Designing a minibinder for an MmcQ/YjbR family protein

A glutamate at the edge of a patch of leucine and valine marks this largely helical site on the target, an MmcQ/YjbR family DNA-binding protein. The structures here are computed, and every effect on binding is a prediction, not a measurement.

Target sequence: MATWGEVARIVGELALTSEPSPHDWRVGKKLLAWERPLRPSEREELARNGSQPPEGDILGVRVSDEGVKFALIDDDPGTYFTTPHFDGYPAVLVNLASISARDLEELITEAWLTQAPRKLVQEFLADSR

Starting minibinder, 63 residues: MSRLEEWPSRLARRYGRYLTRKYDGGPEAYRKIARYLMARGFTEEDAREIYEELREEVEAEAR

Structure prediction before any mutation:
């Protein structure tokens, strides 16, 4: 189980990040992660399709392309999901109560590697070596 | 440090497997996986070796 505080901590450890409004995280000008509650119609649609809508907080996270979204959903549909609103948009929705701290850190770091300026990404990777 | 048997994360490996299945281990799978890995610090040669190992693994599972 992860908290909004954990999200903020992980994001804050990455370069060029900010939280211009509560639970809206950016790297530079690009969206990184954000709080995205389901709309009532989205909850109804998930229920009609046999999915159980998450009861807790929902985090949206940018990914490099829709393949990442589908890979995550295929492996852990209780944690990762999407709605038709996000069809064609490279982001995945996360049941915050279900994701481990380790998986959250990996996901946010992947979002940052996708969205951050190339030179910062290169510096990050060089420091990791 | 990067190793040939080690993906950058469990997320990265899930993505690679998904792409390999989607494109039947064809050239589109390789191009997408290599681009992804090289953006994360792998050389093109390393990315190819990682892809080939993944493709063999996915093919073995499909039999």
């Amino acid at each position: 189980m992860a908290t909004w505080g954990e999200v903020a901590r992980i994001v804050g450890e990455l370069a060029l990040t900010s939280e211009p409004s509560p639970h809206d995280w950016r790297v530079g000008k690009k969206l990184l992660a954000w709080e995205r509650p389901l709309r009532p119609s989205e909850r109804e649609e998930l229920a009609r399709n046999g999915s159980q809508p998450p009861e807790g907080d929902i985090l949206g996270v940018r990914v490099s392309d829709e393949g990442v979204k589908f890979a995550l959903i295929d492996d852990d549909p209780g944690t990762y999901f999407t709605t038709p609103h996000f069809d064609g948009y490279p982001a995945v929705l996360v049941n915050l109560a279900s994701i481990s701290a380790r998986d959250l850190e990996e996901l946010i770091t992947e979002a940052w590697l996708t969205q951050a300026p190339r030179k910062l990404v290169q510096e990050f990777l060089a420091d990791s070596r | 440090m990067s190793r040939l048997e080690e993906w950058p994360s469990r997320l990265a490996r899930r993505y690679g497997r998904y792409l390999t299945r989607k494109y039947d281990g064809g050239p589109e799978a390789y191009r997408k996986i290599a681009r992804y890995l090289m953006a994360r610090g792998f050389t093109e040669e390393d990315a190819r070796e990682i892809y080939e190992e993944l493709r063999e693994e996915v093919e073995a599972e499909a039999r």

That glutamate is the target's E110. From the binder's helix 3, Y36 hydrogen-bonds to it and R40 forms a salt bridge with it. The binder's helix 2 lays L11, Y15 and Y18 along the neighboring nonpolar surface, while its R10 and R14 pair with the target's D103 and D75, respectively. Each design mutates the current lead, initially this starting binder.

What does S9F do in the loop before helix 2?

Result: Predicted binding is essentially unchanged. Serine rests against the target's E106, whereas phenylalanine reaches its L125. The binder's W7 picks up target E106 and T109, and its P8 meets target F124, but R14 no longer packs against target D75 and G41 loses its backbone hydrogen bond to target R129. The gains and losses may cancel, and S9F is not kept.

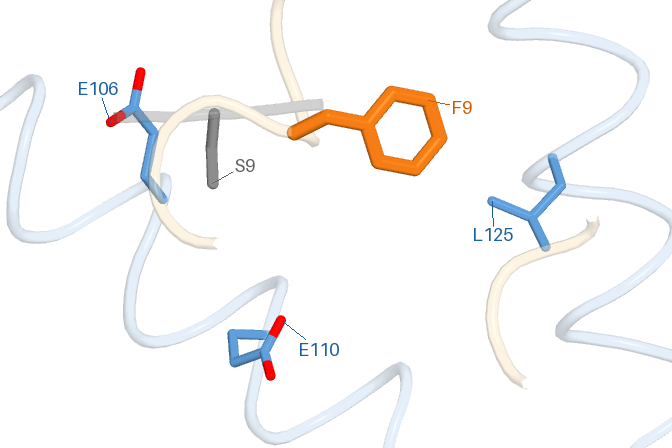
S9F with target E106, E110 and L125, showing the old side chain in gray, the new one in orange and target residues in blue. Dashes in these pictures mark polar contacts in a single prediction; the discussion ignores those that don't recur across predictions.

How does R40N+G41E fare, at the end of helix 3?

Result: It is a far poorer predicted binder, with no dependable placement on the target. In the current lead, R40 pairs with target E110 and the backbone of G41 bonds to target R129. Asparagine is short and neutral, and glutamate may strain a loop shaped around glycine, so either could be responsible. Both are dropped.

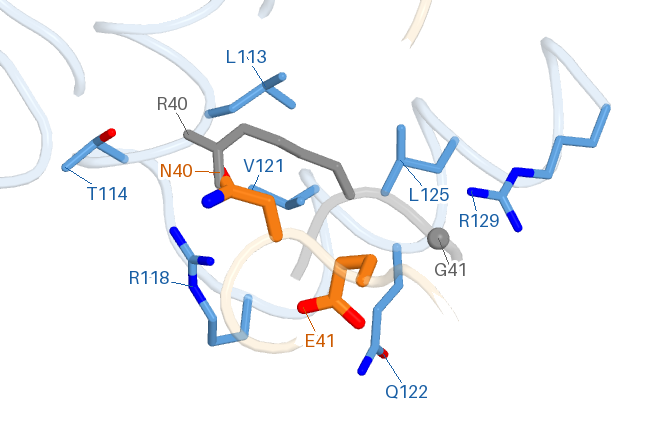
R40N+G41E with target L113, T114, L125 and R129.

What happens with L11R+Y15N on helix 2?

Result: The modelled interface deteriorates sharply, and the lead stands. L11 ordinarily nestles against the target's L72, L107 and E110, while Y15 covers its G67 and V68 and hydrogen-bonds to its D65. The mutant's position is too uncertain to assign contacts. Putting a charge among leucines and removing an aromatic ring are both plausible costs.

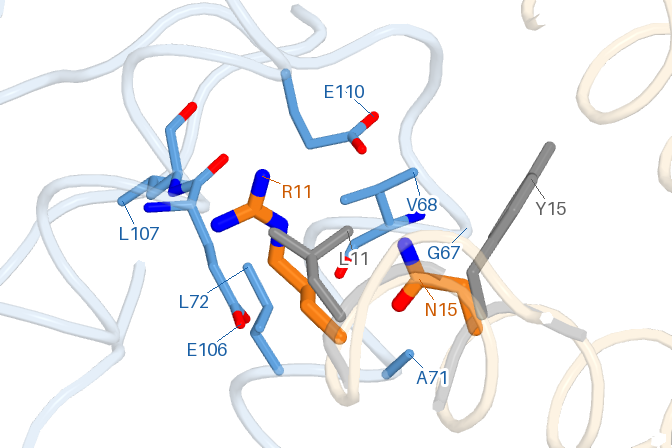
L11R+Y15N laid onto the earlier design's pose, with target G67, V68, L72, L107 and E110.

Where does Y15I+R40N rank?

Result: It scores far below the current lead and is set aside. No reliable complex emerges. Isoleucine is nonpolar but lacks the flat ring that lies over target G67 and the hydroxyl suited to target D65, while asparagine cannot form a salt bridge with target E110. Their effects cannot be separated.

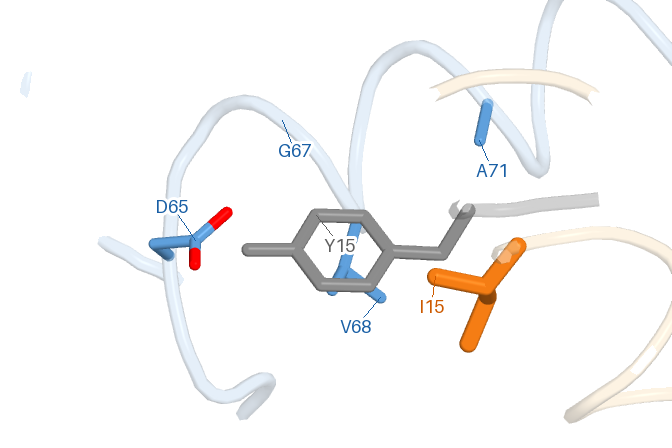
Y15I with target D65, G67, V68 and A71.

What comes of reversing a charge at the start of helix 2, with R10E?

Result: A large predicted loss follows, and arginine stays. R10 lies against the target's R102, despite their like charges, and forms a salt bridge with its D103. With glutamate, the binder has no well-defined bound position. Repulsion from the target's D103 and nearby E106 probably outweighs any attraction to R102.

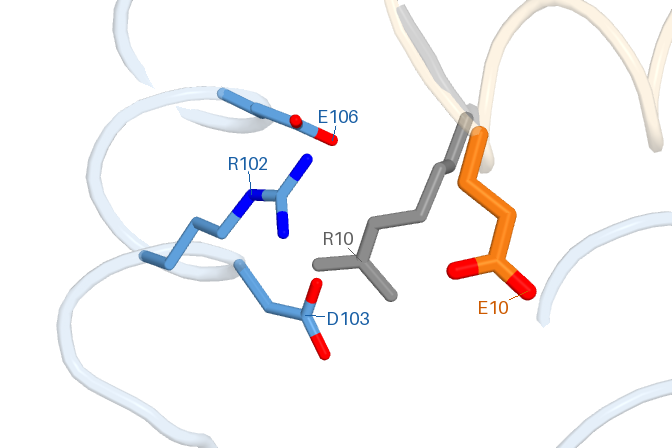
R10E laid onto the earlier design's pose, with target R102, D103 and E106.

How does R14K, one turn along helix 2, compare?

Result: It is a better predicted binder and becomes the current lead. Like arginine, lysine lies against target D75 and forms a salt bridge with it. Elsewhere, the backbone bond from binder G41 to target R129 disappears. Lysine's smaller charged group may fit more comfortably, but the contacts do not explain the gain.

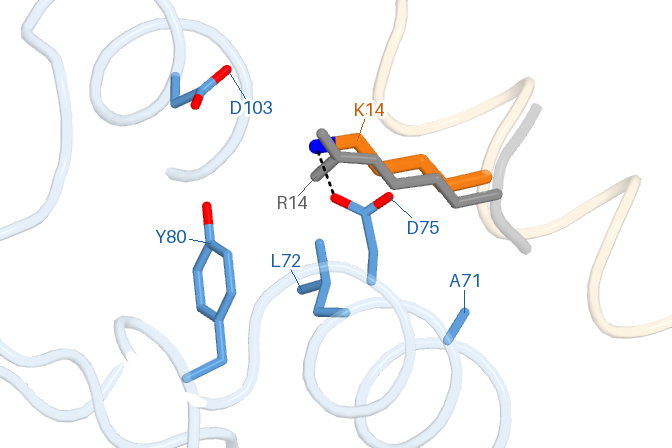
R14K with target A71, L72, D75, Y80 and D103.

What is the effect of K14R+G25E?

Result: The calculation strongly disfavors it, finding no trustworthy binding arrangement, and neither mutation is kept. K14R merely restores the original partner of target D75, which the starting complex accommodates. That points to G25E, in a binder loop with no lasting target contact. Glycine may permit a turn between helices 2 and 3 that glutamate cannot easily make.

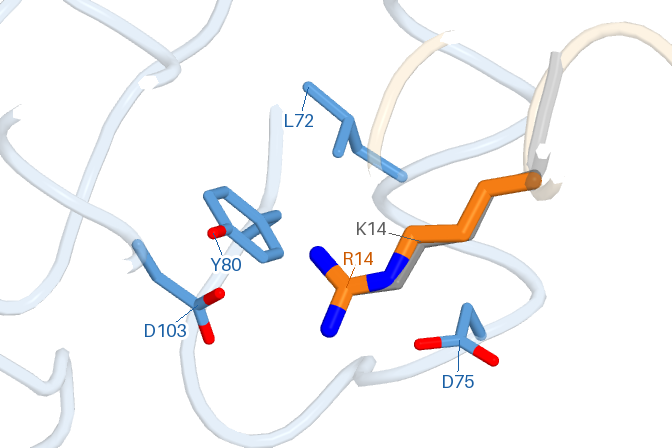
K14R with target L72, D75, Y80 and D103.

What if aromatic rings replace arginines, in R10Y+R40F?

Result: Predicted binding falls steeply, leaving the lead unchanged. In the current lead, R10 forms salt bridges with target D103 and E106, and R40 with target E110. Neutral rings cannot supply these charge pairs, which may be why the mutant cannot be placed with any certainty.

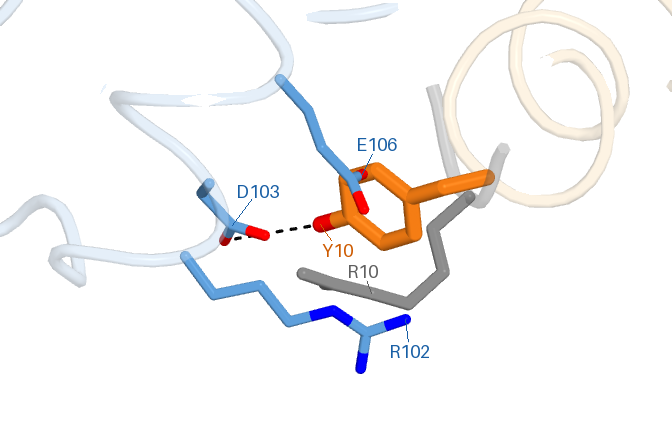
R10Y with target R102, D103 and E106.

How does the calculation treat Y15R+R40N?

Result: This design scores well below the current lead and is discarded, its docking unresolved. Y15 in the lead covers the target's G67, V68 and A71 and bonds to its D65. Arginine might in principle pair with that aspartate, but it is a poor match for the nonpolar surface. R40N also removes the charge facing target E110, so the cause may be shared.

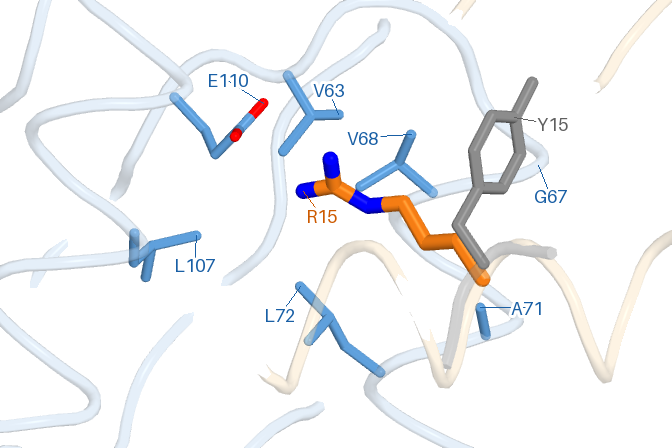
Y15R laid onto the earlier design's pose, with target G67, V68, A71 and E110.

What does T20I+R40Q bring?

Result: It brings a large predicted loss and is not retained. No convincing bound structure is found. T20, on binder helix 2, makes no persistent target contact, so suspicion falls on the neutral glutamine replacing the partner of target E110. An effect of isoleucine on the binder's own fold remains possible.

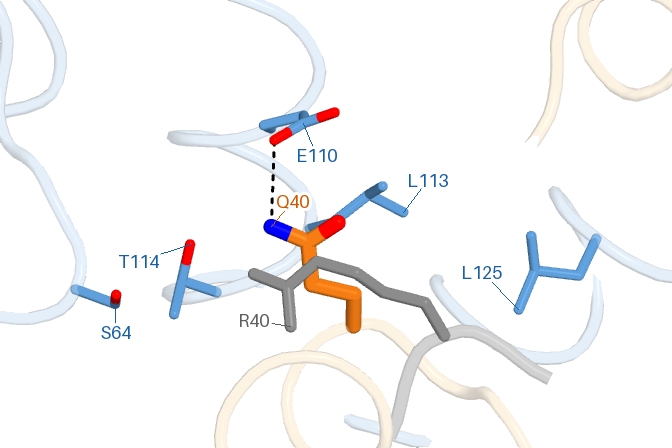
R40Q with target S64, E110, L113, T114 and L125.

Where does E6D+R10V stand?

Result: It is a poorer predicted binder, and the lead holds. Position 6, in binder helix 1, has no regular target partner with either acid. V10 makes a backbone hydrogen bond to target E106, but arginine's packing and its salt bridges to target D103 and E106 are gone, the likely source of the loss. The complex remains defined, suggesting that a small neutral residue is tolerated better here than an acid.

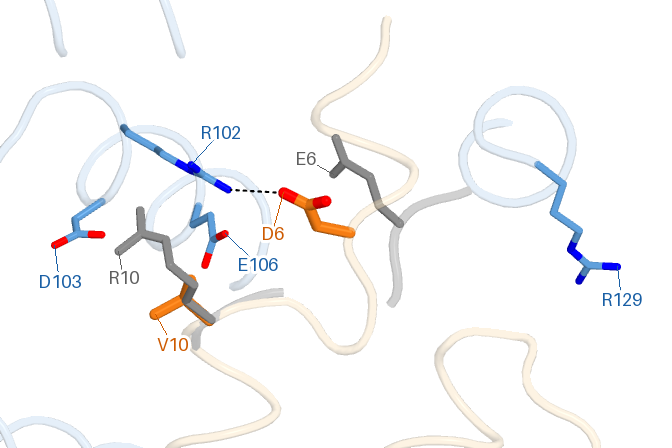
E6D+R10V with target R102, D103, E106 and R129.

What follows from Y36F+F42V, in helix 3 and the loop after it?

Result: The modelled interface improves, and both mutations join R14K in the current lead. Y36 packs against target E110 and hydrogen-bonds to it, whereas F36, lacking the hydroxyl, only grazes the target's S64, V68 and E110. Binder R40 now packs against E110 as well as pairing with its charge. Position 42 has no sustained target contact before or after. The smaller side chains may let R40 settle closer, though neither can be credited alone.

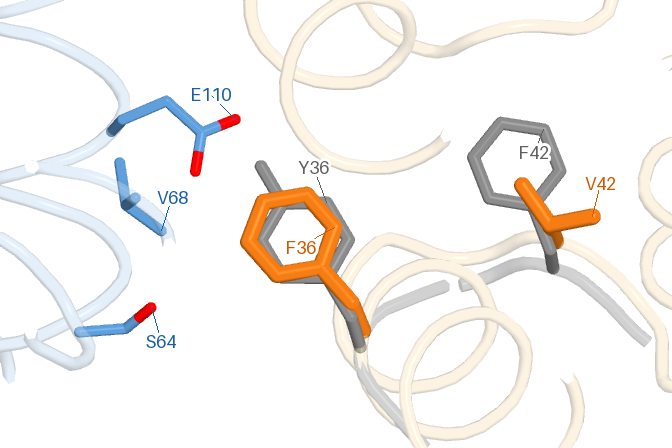
Y36F+F42V with target S64, V68 and E110.

How does K14R+E53L perform on this lead?

Result: The calculation disfavors it, so it is dropped. R14 keeps lysine's contacts with target D75 and adds a salt bridge to target D103, while binder R10 loses its bridge to target E106. Position 53, on binder helix 4, does not consistently engage the target in either form. The loss could come from the rearranged charges or from the leucine.

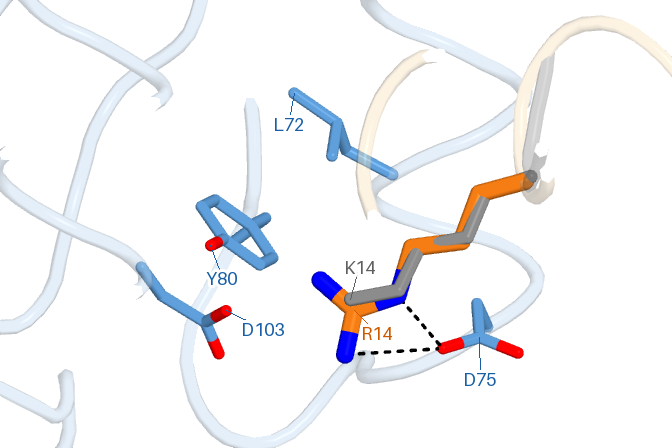
K14R beside target L72, D75, Y80 and D103.

And what of K14R+A62E?

Result: It scores below the current lead and is not carried forward. Arginine again reaches the target's D103 as well as its D75, and position 62, at the end of binder helix 4, has no stable target contact either way. This time binder R10 keeps its bridge to target E106, so the contacts offer no clear reason for the decline.

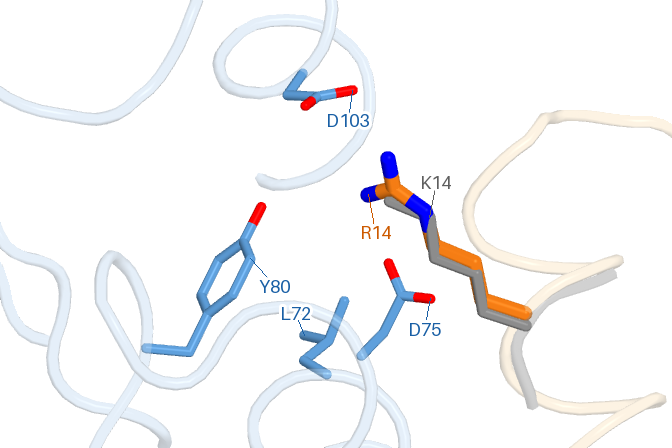
K14R shown with target L72, D75, Y80 and D103.

What do the phenylalanines of L11F+Y15F do to helix 2's fit?

Result: The modelled interface deteriorates severely, leaving no credible placement, and both are rejected. In the lead, L11 fits against the target's L72, L107 and E110, with a backbone hydrogen bond to its E106. A rigid ring may be too bulky there. Y15F keeps its ring but gives up the hydroxyl suited to target D65, and either change could account for the loss.

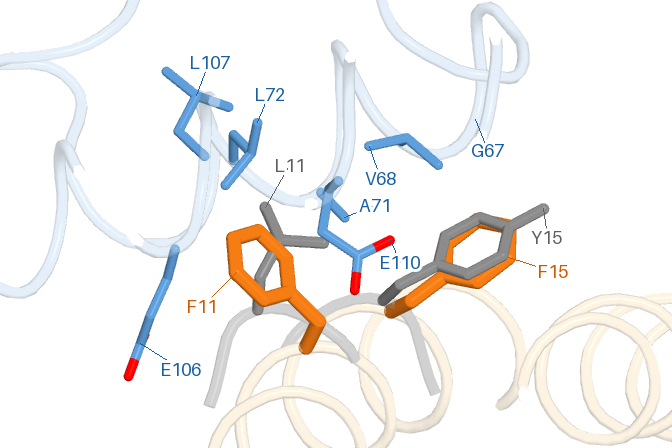
L11F+Y15F with target G67, V68, L72, L107 and E110.

What does K14R do alone?

Result: It gives a predicted loss, so lysine stays. Arginine holds target D75 and adds target D103, while the bridge between binder R10 and target E106 is lost. The arginines may compete around D103, but that is at most a partial explanation, since R14 also trails lysine in the starting binder, where it has no bridge to D103. An added salt bridge does not guarantee a predicted gain.

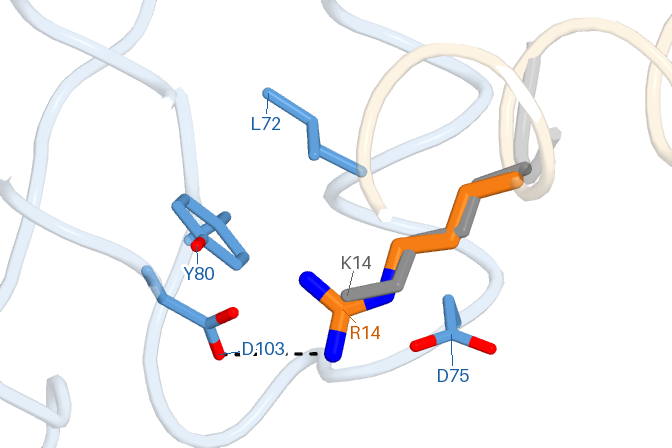
K14R near target L72, D75, Y80 and D103.

How does R21K+I33L, on helices 2 and 3, turn out?

Result: It is favored by the calculation and becomes the current lead. Neither position is in steady touch with the target before or after, and binder S9 ceases to rest against target E106. These conservative swaps might adjust how the binder's helices sit together, but the contacts leave the gain unexplained.

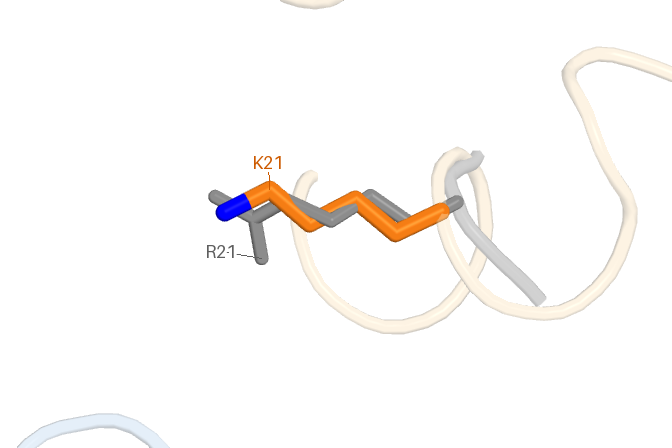
R21K, with no target residue close enough to be drawn.

That design is the best overall. It carries R14K+R21K+I33L+Y36F+F42V and is a far better predicted binder than the start, with a confidently modelled interface.

Final sequence: MSRLEEWPSRLARKYGRYLTKKYDGGPEAYRKLARFLMARGVTEEDAREIYEELREEVEAEAR

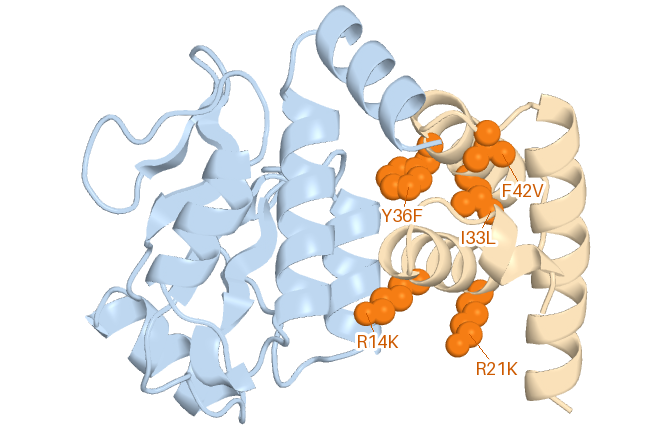
The whole final complex, with the target pale blue, the binder pale orange and side chains that differ from the start as orange spheres.

For this target, the predictions favor a helix with a nonpolar center and positive charges around it. At the center, binder L11 sits against target L72 and L107, and Y15 covers target G67, V68 and A71 while bonding to D65. Binder Y18, never varied, extends the contact to target F70 and D74. Around them, the preferred binder residues are arginine at 10 for target D103 and E106, lysine at 14 for target D75, and arginine at 40 for target E110. The case for L11, Y15 and R40 rests on paired mutations, but every design that replaces any of them shows a large predicted loss.

The predictions argue against an acid at binder position 10, neutral residues at 10 or 40, arginine in place of lysine at 14, and probably glutamate in place of the loop glycine at 25. They do not require a hydrogen bond from position 36 to target E110: F36 with V42 is favored, as is K21 with L33, each as a pair that leaves the central packing and its surrounding salt bridges intact.